User: The target is a HAD hydrolase-like protein from Nostocales.

Target sequence: MTKILFLDLDGTIREPITGKFIDFPLNQRLIEGADKAIEFYKNQGWILIGITNQGGVEAGYKSLDDCILEQKQTLFEAIQIDSIFFCPDFKGRKCVQVTRDVVFKYSFDDEQYWQPVHNPNNVYSFRKPGTGMLRLAIEKLTQQHENDFINRCWISEDDECWMVGDRKEDKEAADNLGINYLAADIWRSRFLPGIHEFNLSPREIQFLEGIKLS

Starting binder: MSAEEFLRRIEEALDAIDGIQSVQIHPPASPEFGFAVLVRLPPSADDDPDIDDDDIPYNVFYLLPDEDDPEYDLGAVRALADRVRERLRERAR

Predicted structure:
Amino acid sequence: MTKILFLDLDGTIREPITGKFIDFPLNQRLIEGADKAIEFYKNQGWILIGITNQGGVEAGYKSLDDCILEQKQTLFEAIQIDSIFFCPDFKGRKCVQVTRDVVFKYSFDDEQYWQPVHNPNNVYSFRKPGTGMLRLAIEKLTQQHENDFINRCWISEDDECWMVGDRKEDKEAADNLGINYLAADIWRSRFLPGIHEFNLSPREIQFLEGIKLS
Amino acid sequence: MSAEEFLRRIEEALDAIDGIQSVQIHPPASPEFGFAVLVRLPPSADDDPDIDDDDIPYNVFYLLPDEDDPEYDLGAVRALADRVRERLRERAR
Repeated sequence: MTKILFLDLDGTIREPITGKFIDFPLNQRLIEGADKAIEFYKNQGWILIGITNQGGVEAGYKSLDDCILEQKQTLFEAIQIDSIFFCPDFKGRKCVQVTRDVVFKYSFDDEQYWQPVHNPNNVYSFRKPGTGMLRLAIEKLTQQHENDFINRCWISEDDECWMVGDRKEDKEAADNLGINYLAADIWRSRFLPGIHEFNLSPREIQFLEGIKLS
Repeated sequence: MSAEEFLRRIEEALDAIDGIQSVQIHPPASPEFGFAVLVRLPPSADDDPDIDDDDIPYNVFYLLPDEDDPEYDLGAVRALADRVRERLRERAR
């Protein structure tokens, strides 16, 4: 059984140390409870993938290179995350996959130094609530071992994909792809002091507890 | 307090409340994760009559005990019971 957990970054697992947004790569820390949640899901065998809209690159608030360094810093702080996909443009035509070792640049357009990605009938966007980053991540994970393809999570009834995020576009991207969604504050809450109350479906409880309800 | 004592306190507090449909308590697999208390309340006229039983939501409470602060833990158990009583009153209206 293969389990994939897609994580929004800003407001879900990370926050700025100073100011209202991460304006340089080191200006970030993990949100309280996210570090323990990340560890819990990794230990349960989930593959953790970051999925983040980074329109600040197109808007000129950060360079593409600084945005890459920002994601590398997150991977350094959360070693359990496999890689991070980000969309630097508002039209959702570009996607960058950051790993600890290699950076991959993808485009729906024919651009020098960017790997082309097929966009049938031009219907996909990399930018959430578009599903392009999620689809690309699944494609890369499912093609790692062609002989193991039948055993990958999303092609069997035992396989599972979830999206965790704090914004409407995160939920909408999950809905558009047909995968499960949980709000970030619920997802972190079992690792926080106090008493936290939610109204949750059995499916959401099974995801949070790692067990099947009877 | 210890996880075993915390569990006993939760059970005692909820057993004292009339009208709960069911309770499931999931102690954590390790000390750093909280208890999950899954409460089902009686059906309400506002409920979707066509909902599958497997899709009916729970009122879920996450509580993390602190072995070094039993007064905090007792307070959390009391807050749990108070919230369950409040949800029962809301269902009755």

Expert: All structures and effects described here come from computation, and none from experiment.

User: The first step is I56V, in a binder loop where I56 only grazes the target's P202. Is it likely to strengthen binding?

Expert: No, it is probably neutral, so the starting design remains the current lead. Valine grazes P202 too, and removing a methyl group so far toward the edge of the interface seems to matter little.

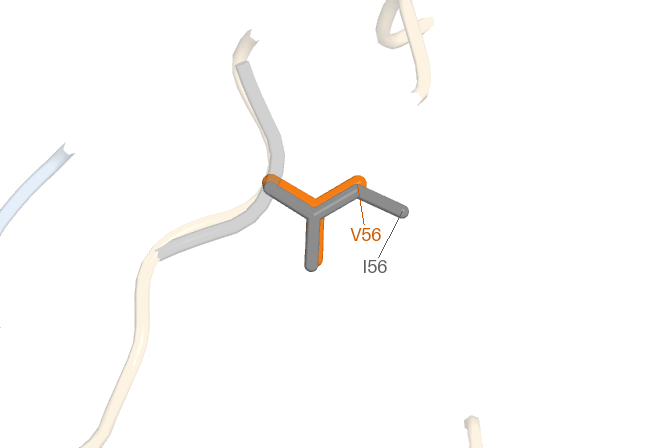
I56V, with the old side chain gray and the new one orange; target residues are blue in close-ups, but none is near enough to appear here. Here and below, any dashes link polar atoms that lie close in one sampled model; only those that persist from model to model count as bonds in the text.

User: L63, on the binder's third strand, rests against the target's I195. Would L63P be a stronger or a weaker candidate?

Expert: Far weaker, the prediction suggests. Proline only skims the target's G194 and I195, and the binder's Y72 loses its hydrogen bond to the G194 backbone. Proline probably both distorts the strand and removes useful hydrophobic contact.

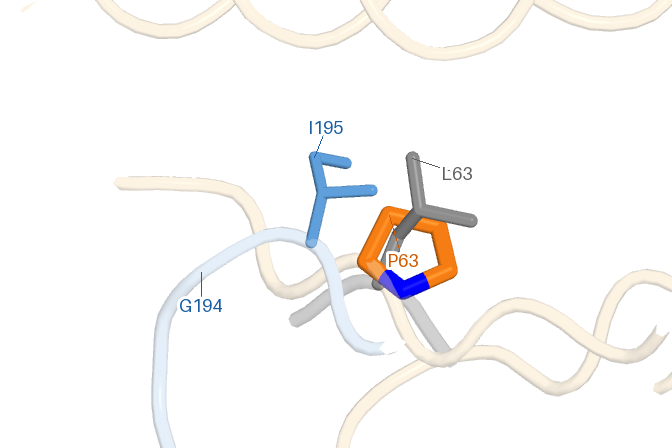
L63P beside the target's G194 and I195.

User: On the same strand, N59 lightly touches the target's E197, F198 and N199. Does N59H bind more tightly or more loosely than the current lead?

Expert: Neither; it is predicted to bind about as well, and is not kept. Histidine hydrogen-bonds to N199 while the binder's P57 loses contact with that residue, possibly an even trade.

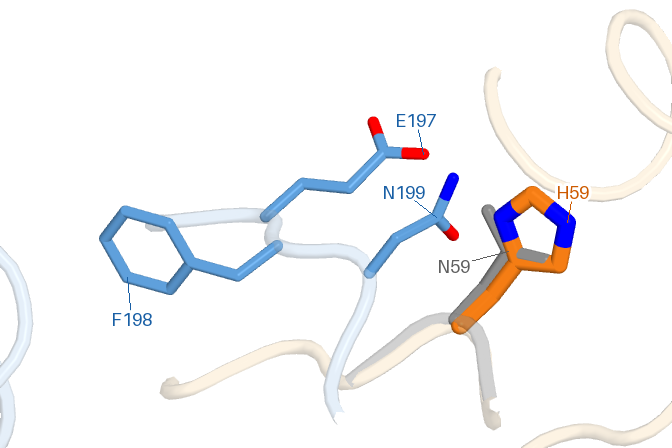
N59H with the target's E197, F198 and N199.

User: Is L63I, at the leucine that meets the target's I195, likely to strengthen binding?

Expert: No, probably neutral, and leucine stays. Isoleucine lies against I195 as well. It is hydrophobic, equal in size and well suited to strands, which may explain why it serves where proline does not.

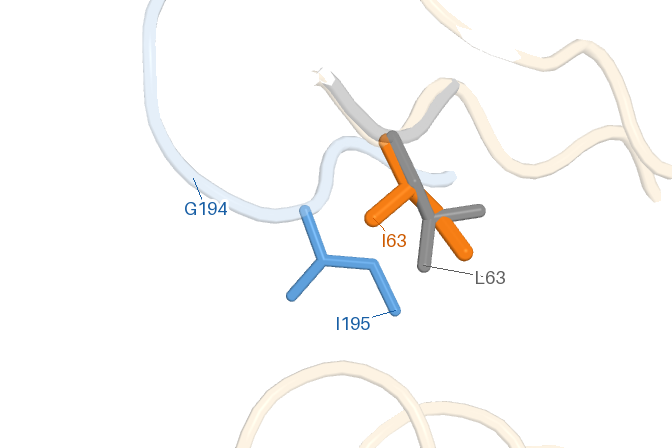
L63I next to the target's G194 and I195.

User: Next is I56K+L64E+R83I. I56 grazes the target's P202, loop residue L64 skims its L192, P193 and G194, and R83, on the binder's second helix, forms a salt bridge with target E197. Stronger or weaker?

Expert: Weaker, by the prediction. K56 still grazes P202, E64 only brushes P193, and I83 cannot make the salt bridge. The binder's Y72 also loses its hydrogen bond. A charge beside a largely nonpolar target loop may be unfavorable, but the three effects cannot be separated here.

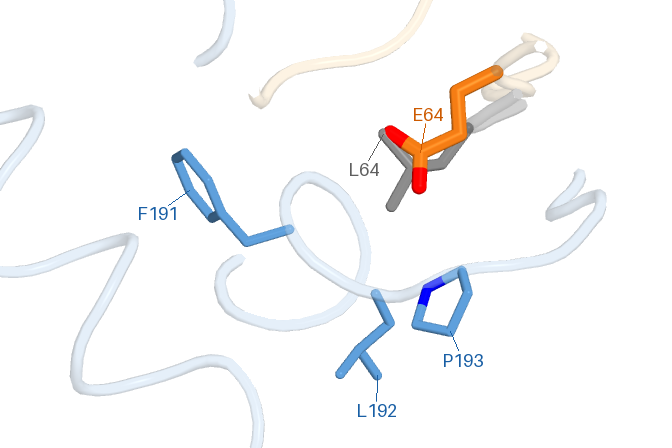
L64E near the target's F191, L192 and P193.

User: In L63A+A76L+L80K, all three original residues meet the target's I195: L63 firmly, A76 and L80 faintly from the second helix. Is binding tighter or looser?

Expert: It is expected to be much looser. L76 reaches I195, but A63 lets go of it, K80 has no steady target contact, and the binder's Y72 loses its hydrogen bond. Shrinking residue 63 is a plausible cause, given L63P, though this step does not isolate it.

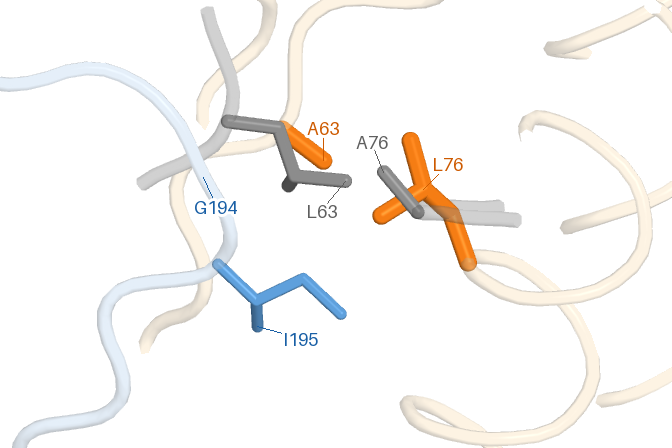
L63A and A76L around the target's G194 and I195.

User: R83M replaces the arginine that pairs with the target's E197. Is it likely to strengthen binding?

Expert: No, probably neutral, so arginine stays. Methionine gives up the salt bridge but settles against the target's I195, and the binder's N59 gains a hydrogen bond to E197. These may compensate, especially as the binder's R87 still pairs with E197.

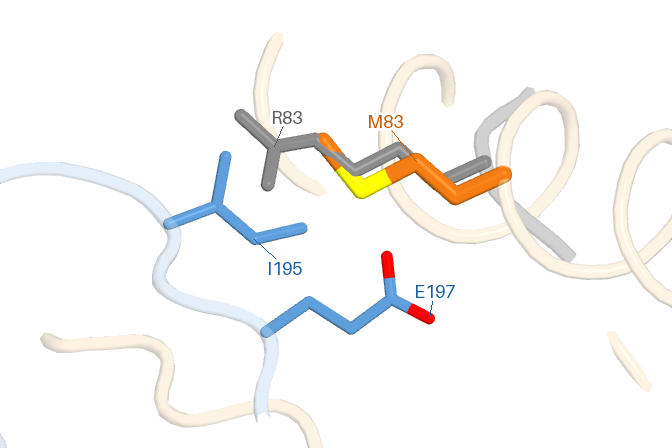
R83M with the target's I195 and E197.

User: L38, on the binder's second strand, contacts the target's I205 and L213. Binder Y62 lies against target R190 and F198, pairs backbones with H196 and hydrogen-bonds to E209, while binder A79 touches target I195. Would L38G+Y62R+A79G be stronger or weaker?

Expert: Far weaker, as modelled. R62 keeps the backbone pairing and makes a salt bridge with E209 and a hydrogen bond to the R190 backbone, but brings its positive charge close to that of R190. The glycines lose nearly all target contact. Lost packing, repulsion and a floppier fold could each contribute.

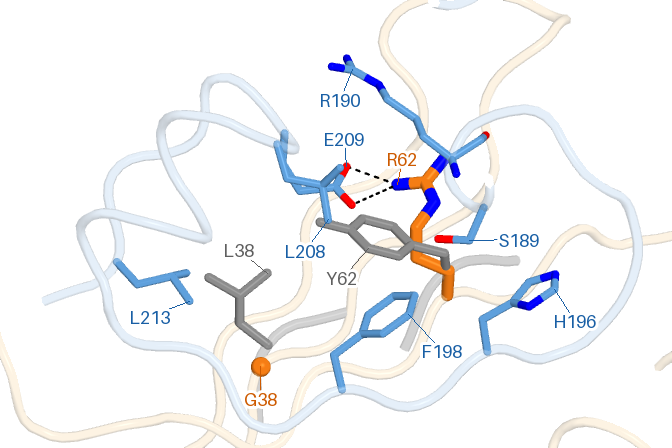
Y62R and L38G among the target's R190, H196, F198, E209 and L213.

User: Binder loop residue F33 contacts the target's F40 and F191, and P57 meets its N199. Binder V60, on the third strand, pairs backbones with target F198 and touches L200 and I205. Does F33L+P57K+V60N bind more tightly or more loosely?

Expert: More loosely, the prediction says. L33 adds contact with the target's R190, and K57 reaches its L200 and S201 and forms a salt bridge with E204. N60 hydrogen-bonds to target E209 but loses I205. A polar group at the hydrophobic site of residue 60 may outweigh the gains, though this step alone cannot show that.

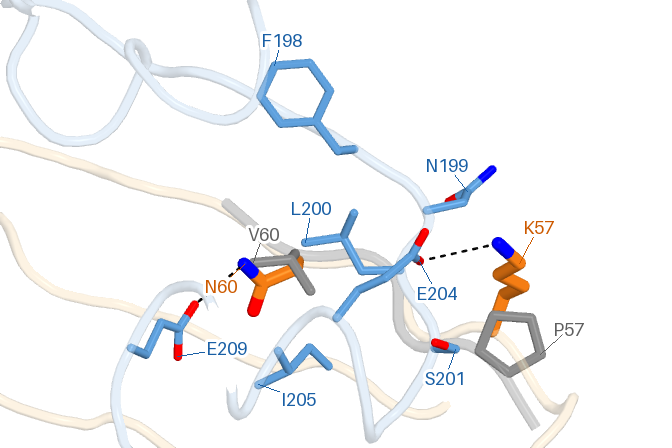
V60N and P57K with the target's F198, N199, L200, E204, I205 and E209.

User: Is F33R+L38I+P57R likely to strengthen binding? On the target side, the old residues touch F40 and F191, I205 and L213, and N199, respectively.

Expert: Yes, likely, and it becomes the current lead. R33 keeps both aromatic contacts, lies against the target's R190 despite their like charges, hydrogen-bonds to its L208 backbone and forms a salt bridge with E209. I38 retains I205. R57 spans target N199, L200 and S201 and pairs with E204. Broader contact from the two binder loops may help, but no single replacement can take the credit.

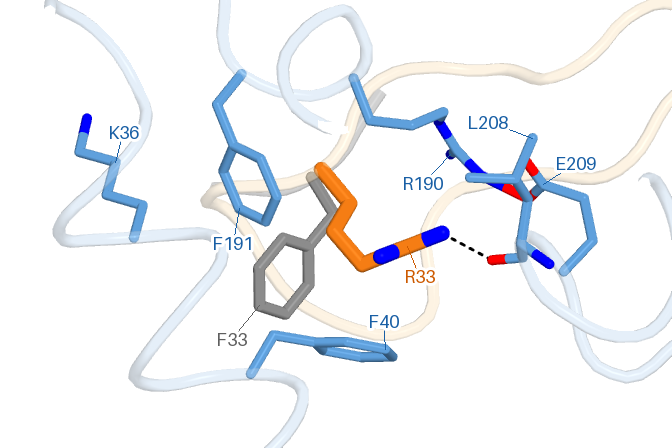
F33R amid the target's F40, R190, F191, L208 and E209.

User: On this new lead, V60N alone replaces the valine against the target's L200 and I205. Stronger or weaker?

Expert: Weaker, it seems from the prediction. Asparagine keeps both contacts and the backbone bond to target F198. The likely cost is chemical: a polar amide gives up water to sit among hydrophobic side chains that cannot hydrogen-bond with it.

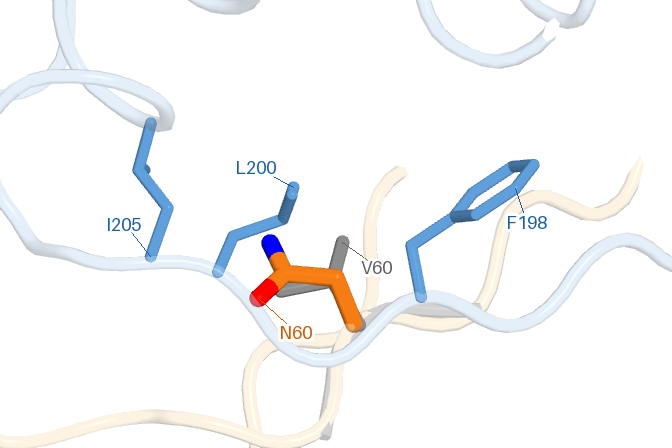
V60N against the target's F198, L200 and I205.

User: H26, on the binder's first strand, touches the target's I211. R33 sits by target F40, R190 and F191 and bonds to L208 and E209, and I38 meets target I205. Is H26Y+R33K+I38M tighter or looser than the current lead?

Expert: It is computed to be much looser. Yet Y26 keeps I211 and adds target L213, while K33 and M38 reproduce the old contacts. The binder's Y58 and Y62 lose some packing, on L213 and E209 respectively, but the contacts do not readily explain so large a drop.

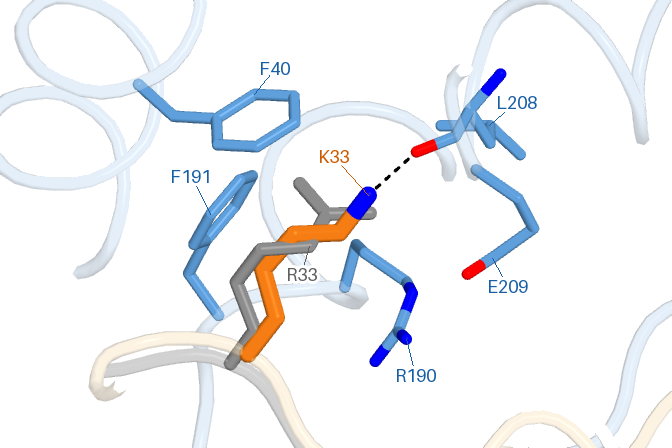
R33K with the target's F40, R190, F191, L208 and E209.

User: A76, on the second helix, hardly reaches the target's I195. Is A76L by itself likely to strengthen binding?

Expert: Yes, likely, and it joins the current lead. Leucine presses against target G194 and I195, and the binder's L64 gains contact with target P193 and a backbone hydrogen bond to G194. The larger side chain probably fills a gap. Its earlier appearance alongside L63A+L80K shows how a combination can hide a useful replacement.

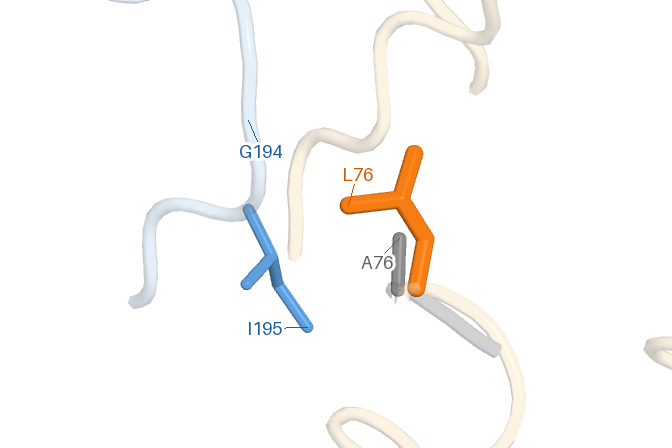
A76L beside the target's G194 and I195.

User: H26 touches the target's I211, R57 lies along its N199 to S201 and pairs with E204, and binder F61, on the third strand, rests on target E197. Would H26D+R57S+F61R be stronger or weaker?

Expert: Far weaker, as predicted. R61 gains a salt bridge with E197, but S57 loses the one with E204, and D26 puts a negative charge near the target's E209. The binder's L76 also slips off target I195. Repulsion at position 26 is one plausible cause among these entangled changes.

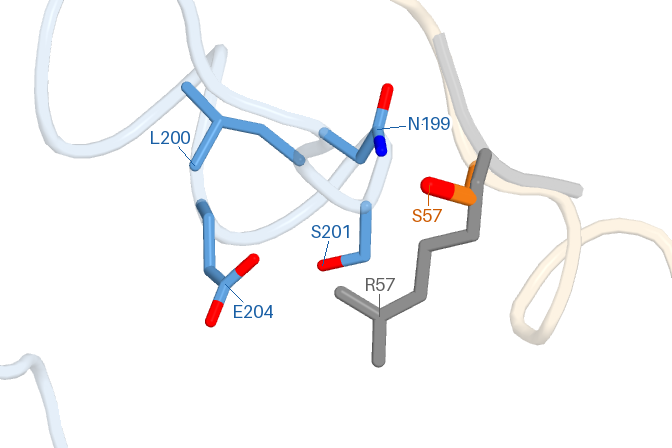
R57S with the target's N199, L200, S201 and E204.

User: R33 contacts the target's F40, R190 and F191, with a hydrogen bond to L208 and a salt bridge to E209. Does R33I bind more tightly or more loosely?

Expert: More tightly, by the prediction, so it is carried forward. Isoleucine keeps F40, R190 and F191 while giving up both polar bonds, and the binder's H26 now hydrogen-bonds to E209. An uncharged hydrophobic side chain probably suits this aromatic patch and avoids repulsion from R190.

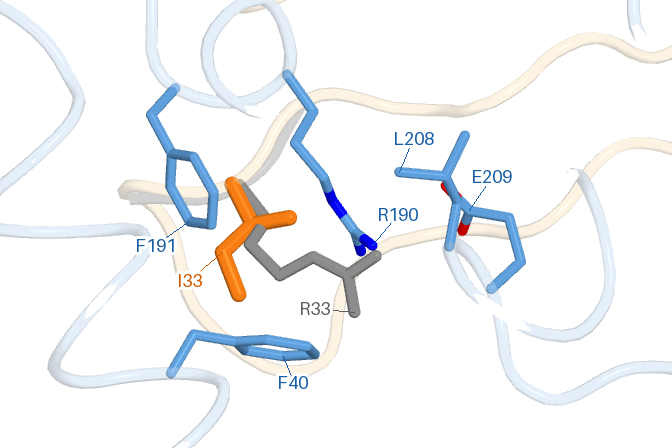
R33I among the target's F40, R190, F191, L208 and E209.

User: R57 now hydrogen-bonds to the target's N199 backbone, touches L200 and S201, and pairs with E204. Is R57P, restoring the starting residue, likely to strengthen binding?

Expert: No, probably neutral, and arginine stays. Proline contacts only N199, so the extra interactions appear to add little overall. Water may screen the salt bridge, or proline may compensate by stiffening the loop.

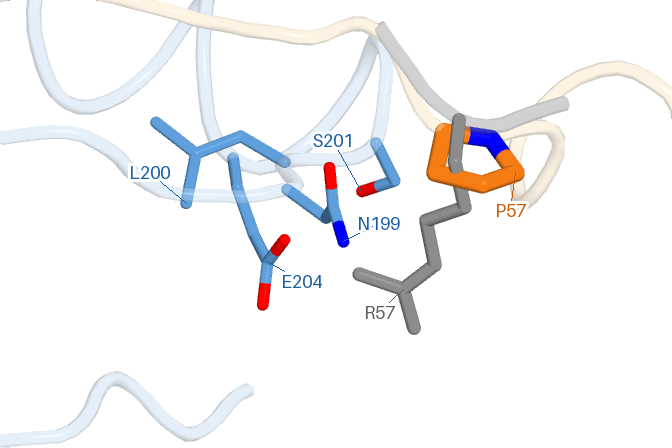
R57P near the target's N199, L200, S201 and E204.

User: Binder loop residue E32 touches the target's K36, N59 hydrogen-bonds to its E197 and N199, and V60 sits against its L200 and I205. Would E32Y+N59T+V60R be stronger or weaker?

Expert: Far weaker in the model, and the binder shifts on the target. Y32 adds target F191, which binder I33 loses, and T59 makes neither hydrogen bond. R60 leaves I205 and pairs with target E209, while binder H26 loses its bond there. A long charged side chain probably fits position 60 poorly, in line with V60N, although the other replacements may share the blame.

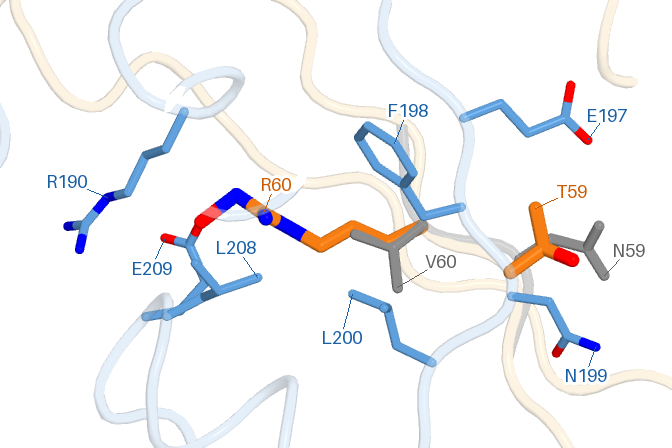
V60R and N59T with the target's E197, F198, N199, L200 and E209.

User: D53, in a binder loop, just brushes the target's P202. Does D53I bind more tightly or more loosely than the current lead?

Expert: Neither; it is expected to bind about as well, and is not kept. Isoleucine also just brushes P202, so this position is probably too peripheral for its chemistry to matter much.

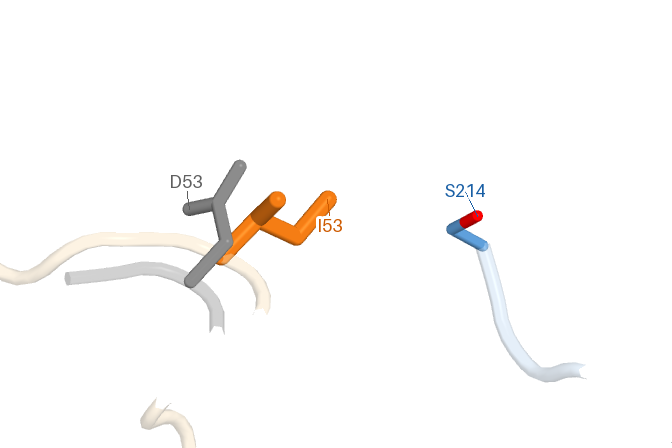
D53I with the target's S214.

User: Which design is best overall, and what does this target want from a binder?

Expert: The best carries F33I+L38I+P57R+A76L relative to the start. It is predicted to bind far better, and its interface is modelled with confidence.

Its sequence: MSAEEFLRRIEEALDAIDGIQSVQIHPPASPEIGFAVIVRLPPSADDDPDIDDDDIRYNVFYLLPDEDDPEYDLGLVRALADRVRERLRERAR

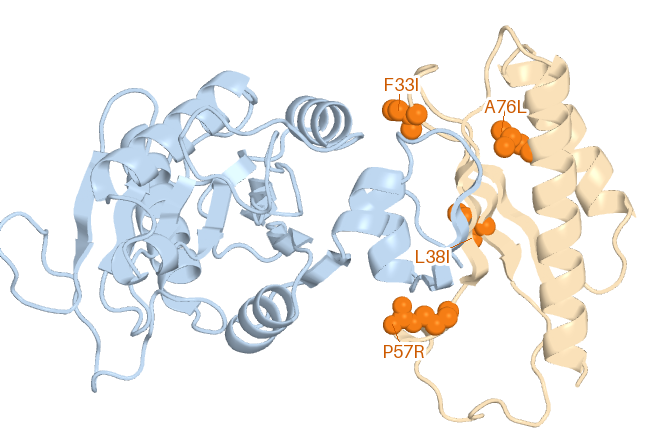
The final complex, with the target pale blue, the binder pale orange and the side chains that differ from the start as orange spheres.

The predictions favor a binder strand paired with the edge of the target's strand: binder Y58, V60, Y62 and the adjoining L64 make backbone hydrogen bonds to target L200, F198, H196 and G194. Around it, they favor hydrophobic side chains. In the binder, that means valine at 60 against target L200 and I205, leucine or isoleucine at 63 against I195, leucine at 76 beside G194, and isoleucine at 33 against F40 and F191. The best design also has I38 on target I205, A79 on target I195, and H26 and Y62 hydrogen-bonded to target E209, though these positions change only in combinations.

Binder positions 53 and 56 tolerate the replacements tried, as does 59 with histidine, and the salt bridges from 57 and 83 each appear replaceable. The predictions argue against proline at 63 and a polar residue at 60. Less certainly, because the evidence comes from combined replacements, they also disfavor trimming hydrophobic contacts to alanine or glycine, and placing like charges beside the target's R190 or E209.